The target is a TetR family transcriptional regulator C-terminal domain-containing protein from Streptomyces.

Target sequence: MNRHASRALAEPTSDAVATAVLHGTVEAATMPGLPTGCLGVQGALATGDDSRPVRDALIAWREDGRAHLTRRFQQAVDAGDLPPSTDPHLLALYLRTVANGIAVQAASGSSRPELLQVANLALGSWPKQ

Starting minibinder sequence: SPVEVDFEEFEEIARKKMSQAEDKDSPFMRNLRKLLEAIREAAEENGGIVTLEKFLEVLREHAEFIPAGEVMLQIFAAVLERKMRRERAAQ

The two are predicted to dock like this:
Amino acid sequence: MNRHASRALAEPTSDAVATAVLHGTVEAATMPGLPTGCLGVQGALATGDDSRPVRDALIAWREDGRAHLTRRFQQAVDAGDLPPSTDPHLLALYLRTVANGIAVQAASGSSRPELLQVANLALGSWPKQ
Amino acid sequence: SPVEVDFEEFEEIARKKMSQAEDKDSPFMRNLRKLLEAIREAAEENGGIVTLEKFLEVLREHAEFIPAGEVMLQIFAAVLERKMRRERAAQ
Repeated sequence: MNRHASRALAEPTSDAVATAVLHGTVEAATMPGLPTGCLGVQGALATGDDSRPVRDALIAWREDGRAHLTRRFQQAVDAGDLPPSTDPHLLALYLRTVANGIAVQAASGSSRPELLQVANLALGSWPKQ
Repeated sequence: SPVEVDFEEFEEIARKKMSQAEDKDSPFMRNLRKLLEAIREAAEENGGIVTLEKFLEVLREHAEFIPAGEVMLQIFAAVLERKMRRERAAQ
């Protein structure tokens, strides 16, 4: 079994995959007491050498996730779910960009309802065949 | 020296943060509970201790959302920082 298989990746359409990713991001980013900048954006885990392996693991986790999304969106193109002109790498990067923005805004005090609206706005632009 | 944390401390922080979720039955929240259970099982096989290496194995196997793995790694980091602070204070 694919050990990086995500429930989001298993959704039947790319639209549903993207929805699961962004809604999960909003939930994660708005959990009380979790710094949203810890994903390496703000360097929140960059304290001393003892925490560096965890920071490296976070970076690798994000890159693995993006790579799996790229492959999933290529499958969606091949299956006719996404337009043939779709660039799966660019689409995965787009999702990561939105997710990172959600995390930054959550750290600045934006509310969960506001960030869900941002996520849904981004999903409203999702490519369709 | 291995990078590792006590599961009891990990669980305390994880459950506190999860108890404050608005939707406790979302697929995301169910995956966090699944991850916590899998991490607990790994810790039980190792005297209540979870190494970063084993932790990452659990995430790769059981995480269903990219943000779920990120949350769990952030908690691991917070517990590790607390542990390191205690060890420096005891010197």

Every structure and binding effect described here came from computation, and none from measurement.

## Variant 1: F28K and A63D

The substitutions F28K and A63D together ranked far worse than the starting design, which remained the incumbent. Phe28, in the binder's second helix, had rested against the target's Glu27 and Ala28. Lysine formed a salt bridge with Glu27 but no longer covered Ala28. In a binder loop, Asp63 kept alanine's contact with the target's Trp61 and reached Ala5, while bringing a negative charge close to the target's Asp64.

Binder Ser26 also lost its hydrogen bond to Glu27, and binder Leu32 lost contact with the target's Met31. Both poorer nonpolar packing and charge repulsion were plausible costs, but this variant could not separate them.

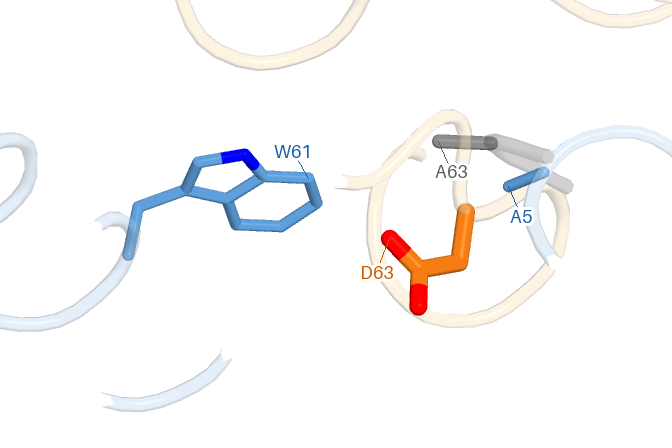
The binder's A63D substitution near target Ala5 and Trp61, with the old side chain in gray, the new one in orange and target residues in blue. The close-ups each come from a single predicted structure, whose polar contacts are dashed; the text goes by what most predictions agree on, which may be fewer bonds.

## Variant 2: Q74H

Q74H left predicted binding about the same and was not carried forward. In the binder's fourth helix, Gln74 had touched the target's Cys38, whereas the histidine ring lay against Leu34 and Pro35 in the same target loop. One polar side chain had replaced another, apparently trading its contact for others of similar value.

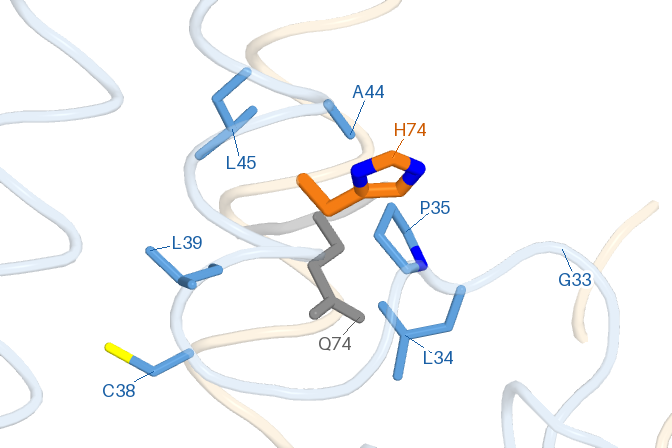
Q74H beside target residues including Leu34, Pro35 and Cys38.

## Variant 3: F28K

On its own, F28K was predicted to bind far more weakly than the incumbent and was discarded. Lys28 again made a salt bridge with the target's Glu27 and gave up the contact with Ala28. The hydrogen bond from binder Ser26 disappeared again, and binder Ile66 lost contact with the target's Gly65.

This substitution was therefore enough for a large predicted loss without A63D. An exposed salt bridge competes with water and often earns little, so it probably could not repay the removal of a broad hydrophobic ring from the target's helix.

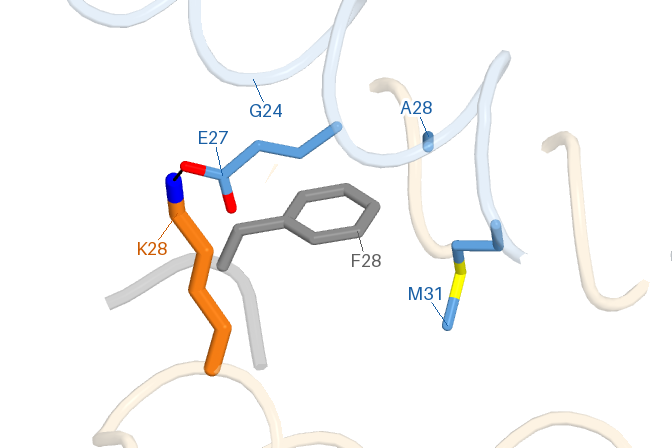
F28K with target Gly24, Glu27, Ala28 and Met31.

## Variant 4: L80F and E81Q

Pairing L80F with E81Q made no clear difference to the ranking, and the incumbent stayed. Both positions lay in the binder's fourth helix. Leu80 had only grazed the target's Asp50, Ser51 and Val54, and the larger phenylalanine settled against Ser51. Glu81 had brushed Thr47 and Ser51, and glutamine was just as loosely placed near Ala46 and Ser51. An aromatic ring may have had little to gain from a small polar partner at this edge.

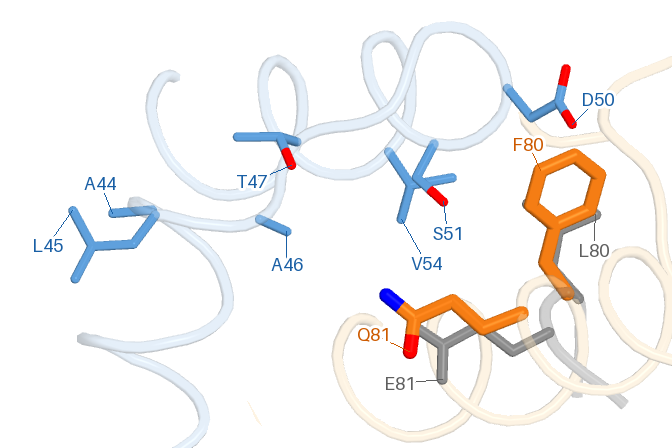
L80F and E81Q near target residues including Ala46, Thr47, Asp50, Ser51 and Val54.

## Variant 5: M18L

M18L was expected neither to help nor to hurt, and it was not kept. Methionine and leucine at this position in the binder's first helix each made only glancing contact with the target's Met31. Elsewhere, binder Ile66 picked up a contact with the target's Ala5. Exchanging similar hydrophobic side chains so far out on the rim probably changed little of the buried surface.

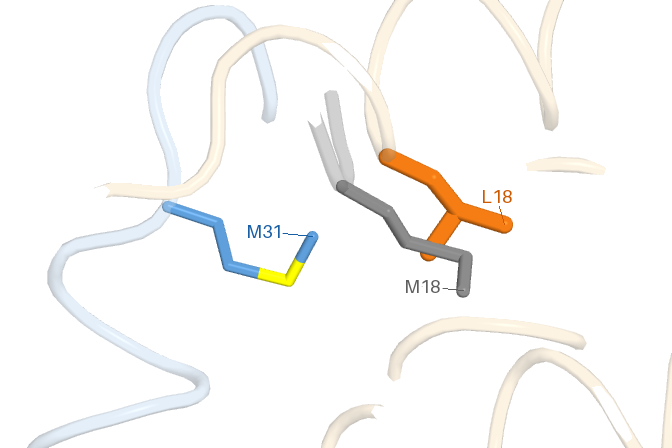
M18L next to target Met31.

## Variant 6: S26M

With S26M, the design ranked level with the incumbent, which was retained. Ser26, in a binder loop, had formed a hydrogen bond with the target's Glu27. Methionine gave up that bond and leaned against the same residue instead. Either the bond was worth little or the new packing made up for it. This suggested that losing the bond was not the main reason the F28K variants had fared poorly.

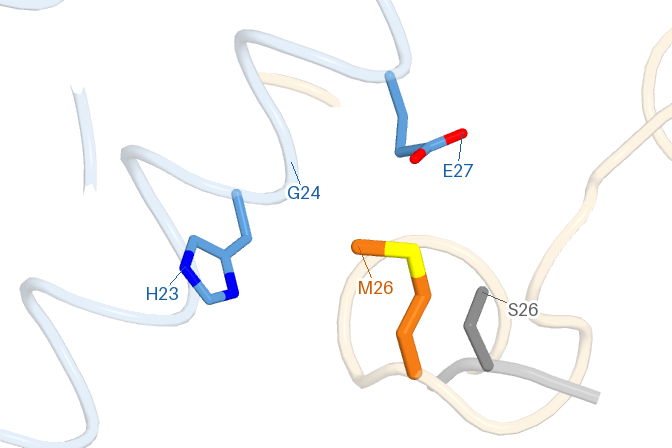
S26M with target His23, Gly24 and Glu27.

## Variant 7: Q20E and F65L

The combination of Q20E and F65L was predicted to bind more tightly, and it became the new incumbent. Yet both positions loosened their own contacts. Gln20, in the binder's first helix, had rested on the target's Pro32, which glutamate merely skimmed. Phe65, in the loop before the fourth helix, had lain against the target's Arg7, while leucine made only faint contact with Trp61.

The gains appeared at neighboring binder residues: Glu64 met the target's His68 and Pro67 reached Val21, although Ala63 lost contact with Trp61. The smaller leucine may have let this segment seat differently, but neither substitution was tested alone, so the credit belonged to the pair.

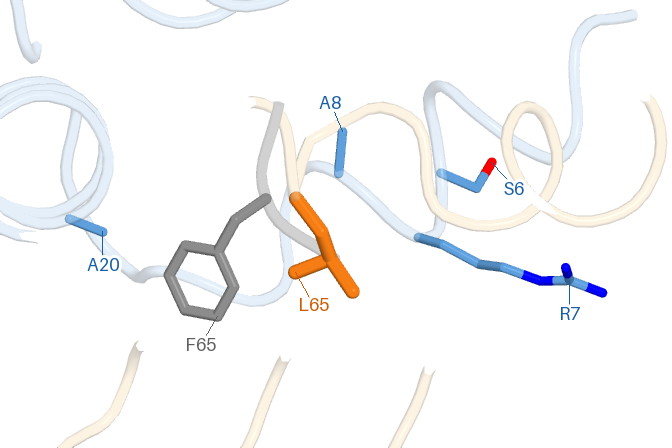
F65L with target Ser6, Arg7, Ala8 and Ala20.

## Variant 8: L52I and G69I

Introducing L52I and G69I was predicted to destabilize the complex, so both were dropped. Leu52, in the binder's third helix, had covered the target's Pro53 and Val54, but isoleucine retained only Val54. In the fourth helix, Gly69 had scarcely reached the target's Trp61, and isoleucine now pressed against it.

Meanwhile, binder Leu59 lost contact with Trp61, binder Ile66 lost its backbone hydrogen bond to that residue, and binder Lys17 moved off the target's Gly33. A branched side chain in place of glycine may have crowded the tryptophan's other partners, though the reduced coverage at position 52 could also have contributed.

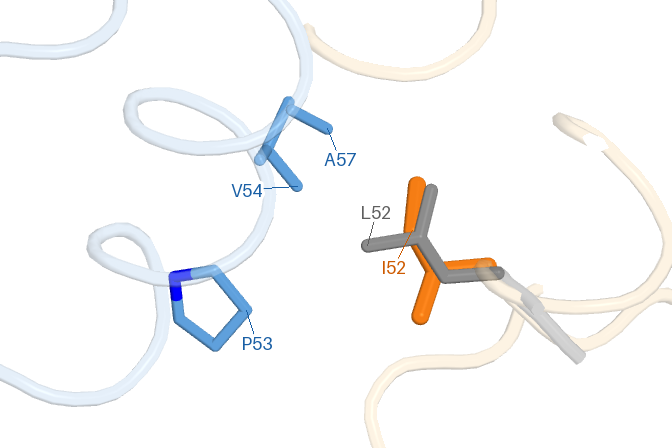
L52I against target Pro53, Val54 and Ala57.

## Variant 9: D23E

Predicted binding was essentially unchanged by D23E, and the incumbent stood. Asp23, in a binder loop, had been just within reach of the target's Glu27. The longer glutamate also approached Arg112, but both contacts were marginal and no salt bridge appeared. With an acidic and a basic neighbor, each loosely engaged, extending the negative charge seemed to offer no net benefit.

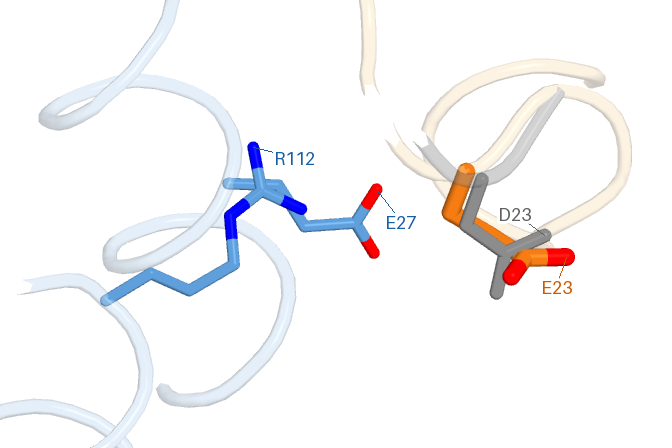
D23E near target Glu27 and Arg112.

## Variant 10: V3P and P67A

V3P together with P67A ranked about the same as the incumbent, and neither was adopted. Near the binder's N-terminus, proline preserved valine's contact with the target's Pro53. At the start of the fourth helix, Pro67 had sat against the target's Val21, Gly24 and Thr25, while alanine touched only Gly24. The full footprint of Pro67 thus appeared dispensable, unless V3P had offset its loss.

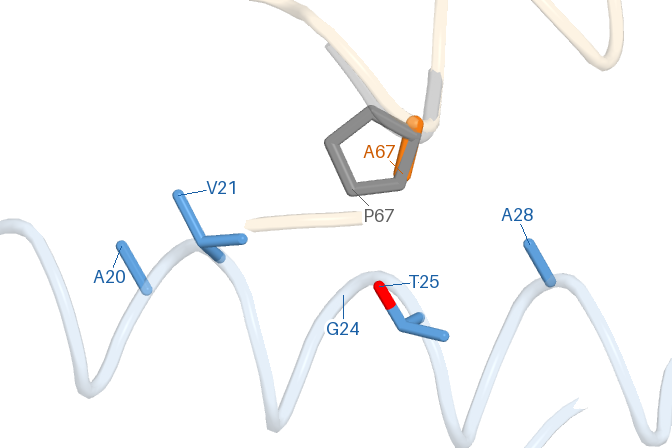
P67A with target Ala20, Val21, Gly24, Thr25 and Ala28.

## Variant 11: R60M

R60M was predicted to diminish binding and was set aside. Arg60, in the binder's third helix, had only lightly touched the target's Trp61 and Asp64. Methionine made fuller contact with both, while binder Lys17 lost contact with the target's Gly33.

Closer packing did not mean a better design here. A positive charge can attract an aspartate without forming a salt bridge, and methionine may have removed that attraction while placing a nonpolar group beside a carboxylate that prefers water.

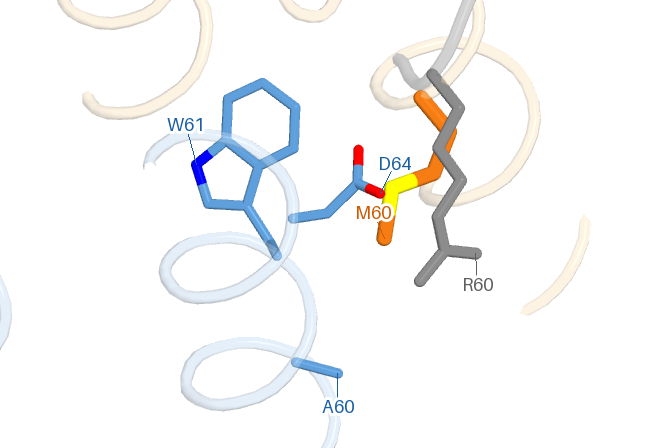
R60M with target Ala60, Trp61 and Asp64.

## Variant 12: L59A

Trimming the binder's third helix with L59A had no clear effect on predicted binding, so leucine stayed. Even alanine remained in contact with the target's Trp61. Around it, binder Ala63 regained Trp61, Leu65 reached the target's Ala20, and Glu81 met Thr47. In exchange, binder Lys17, Glu64 and Pro67 lost their respective contacts with the target's Gly33, His68 and Val21. The interface seemed able to absorb the smaller side chain by shifting its contacts.

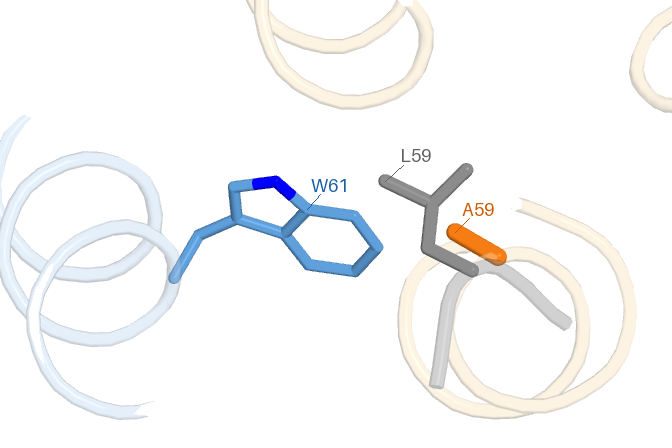
L59A beside target Trp61.

## Variant 13: E81L

The E81L variant ranked on a par with the incumbent and did not replace it. Glutamate in the binder's fourth helix had grazed the target's Ser51, whereas leucine found a nonpolar partner in Ala44. Binder Arg60 gained a backbone hydrogen bond to the target's Ser6, and binder Ala63 and Leu65 gained contacts with the target's Trp61 and Leu9. Contacts with the target's Met31, His68 and Val21 were lost, so the changes may have canceled. As in the variant containing E81Q, position 81 appeared tolerant.

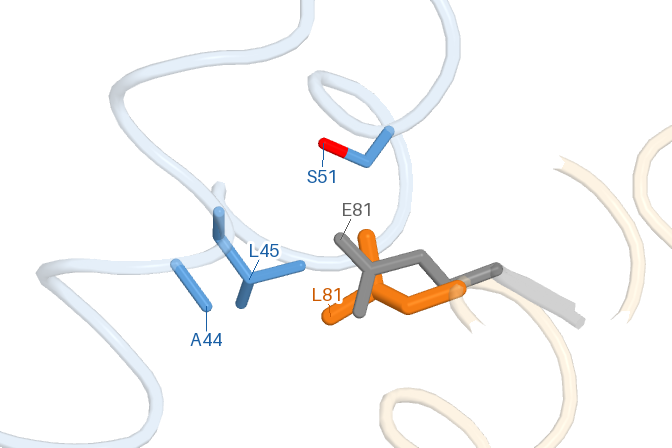
E81L with target Ala44, Leu45 and Ser51.

## Variant 14: E61L

E61L was predicted to boost binding, and the variant became the incumbent, carrying Q20E and F65L with it. Position 61 lay in the binder's third helix. Its glutamate had touched the target's Arg3 in the starting design, but by this stage had no persistent target contact, and neither did the leucine. The contacts therefore did not explain the gain. Leucine's strong helix preference or the removal of a charge might have helped indirectly.

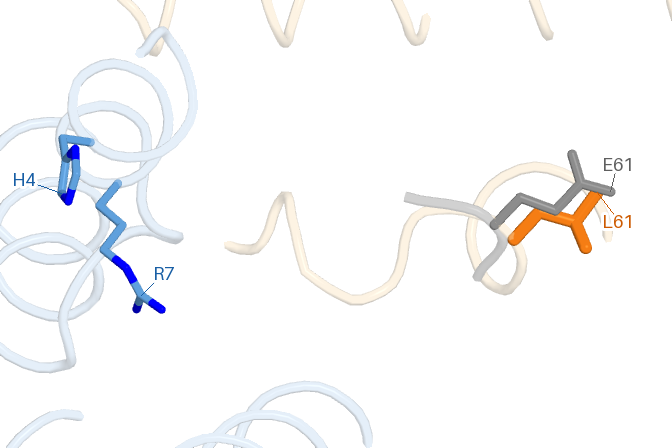
E61L with target His4 and Arg7.

## Variant 15: I66F

A large drop in predicted binding followed I66F, which was rejected. At the start of the binder's fourth helix, Ile66 had fitted against the target's Gly65 and Leu69 and made a backbone hydrogen bond to Trp61. Phenylalanine kept Gly65 and Leu69 and extended to Arg96, but the hydrogen bond was gone. Although both side chains are hydrophobic, the longer, flat ring probably suited this space less well than compact isoleucine.

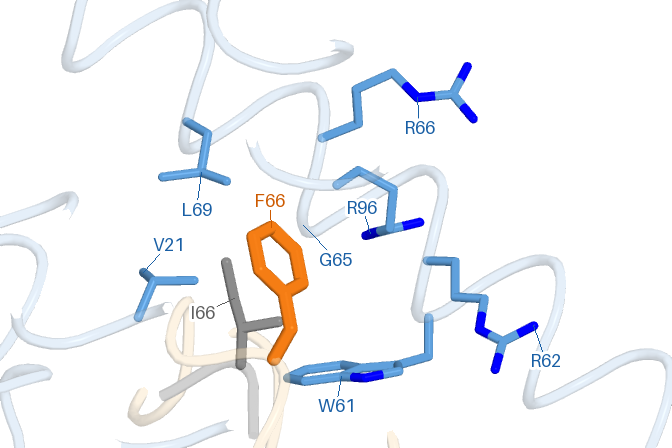
I66F among target residues including Trp61, Gly65, Leu69 and Arg96.

## Variant 16: R60K

R60K was predicted to bind about as well as the incumbent, and arginine was retained. Lysine in the binder's third helix made the same light contacts with the target's Trp61 and Asp64. Set beside the weaker prediction for methionine, this supported the inference that a positive charge mattered here more than the exact shape of the side chain.

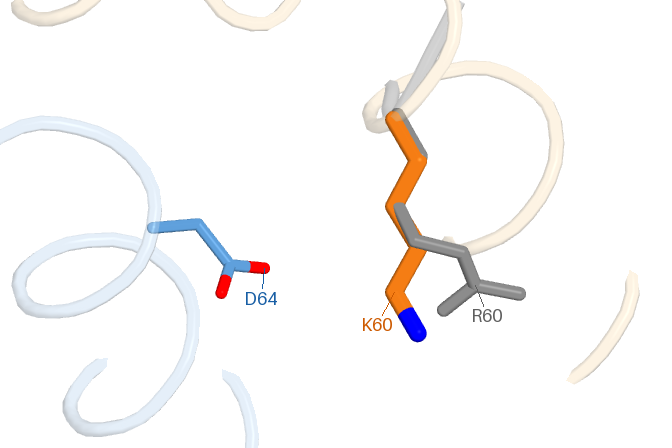
R60K near target Asp64.

## Variant 17: I49R and I66F

I49R combined with I66F ranked worse than the incumbent and was not kept. Position 49, in a binder strand, had no lasting target contact as either isoleucine or arginine. This time Phe66 preserved the backbone hydrogen bond to the target's Trp61 and touched Val21, Trp61, Leu69 and Arg96, but left Gly65.

The predicted loss was smaller than with I66F alone, though the contacts did not reveal how I49R might have contributed. Because this variant lost ground with the hydrogen bond intact, an awkward fit of the ring was the likelier explanation for both results.

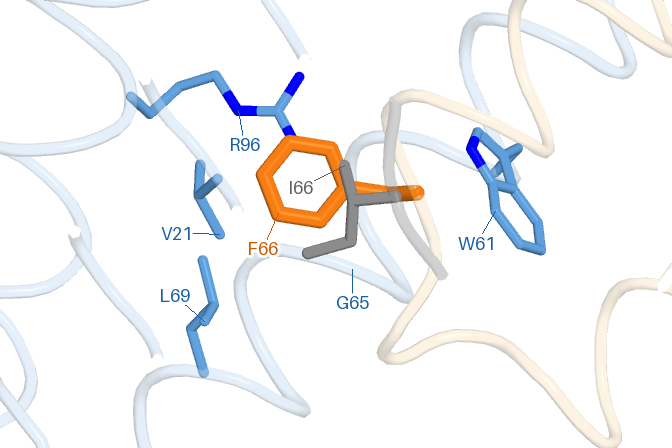
I66F with target Val21, Trp61, Gly65, Leu69 and Arg96.

## The resulting design

The best design overall was variant 14, containing Q20E, E61L and F65L. It ranked better than the starting design, and its interface was predicted with confidence.

Final sequence: SPVEVDFEEFEEIARKKMSEAEDKDSPFMRNLRKLLEAIREAAEENGGIVTLEKFLEVLRLHAELIPAGEVMLQIFAAVLERKMRRERAAQ

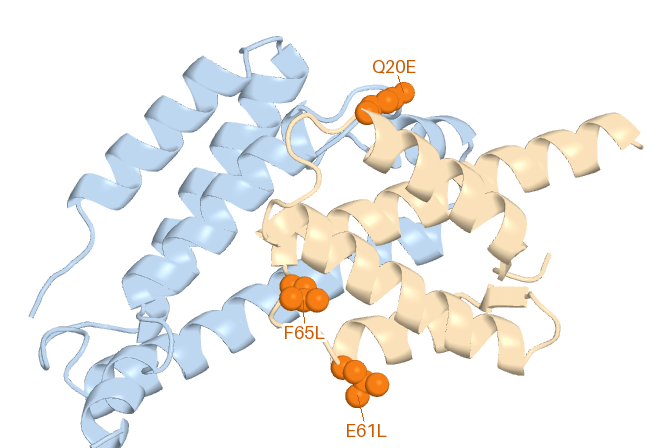
The whole final complex, with the target in pale blue, the binder in pale orange and side chains that differ from the start as orange spheres.

## What the predictions favored

The predictions favored a largely hydrophobic binder face with closely matched shapes. The clearest preferences were for the aromatic Phe28, over the target's Gly24, Glu27, Ala28 and Met31, and for the compact Ile66, against Gly65 and Leu69 with its backbone bonded to Trp61.

In the final model, binder Leu59 and Leu73 flanked the target's Trp61, while Leu52, Leu56, Phe76 and Ala77 covered the stretch from Pro53 to Ala57. Binder Leu32 and Val71 met the target's Met31. Binder Glu70 formed salt bridges with the target's Arg62 and Arg96, and binder Arg88 paired with Asp50. Most of these positions were never varied, so their roles rested on the modelled structure alone.

A positive side chain was favored at binder position 60, near the target's Asp64. Leucine at 61 was favored for reasons the contacts left open, and Glu20 and Leu65 were supported only as a pair. Binder positions 18, 23, 26, 59, 74 and 81 tolerated the replacements tried. The predictions argued against trading the ring at 28 for lysine, enlarging 66 to phenylalanine, replacing the charge at 60 with methionine, or placing isoleucine at both 52 and 69, even though each of those changes added a contact.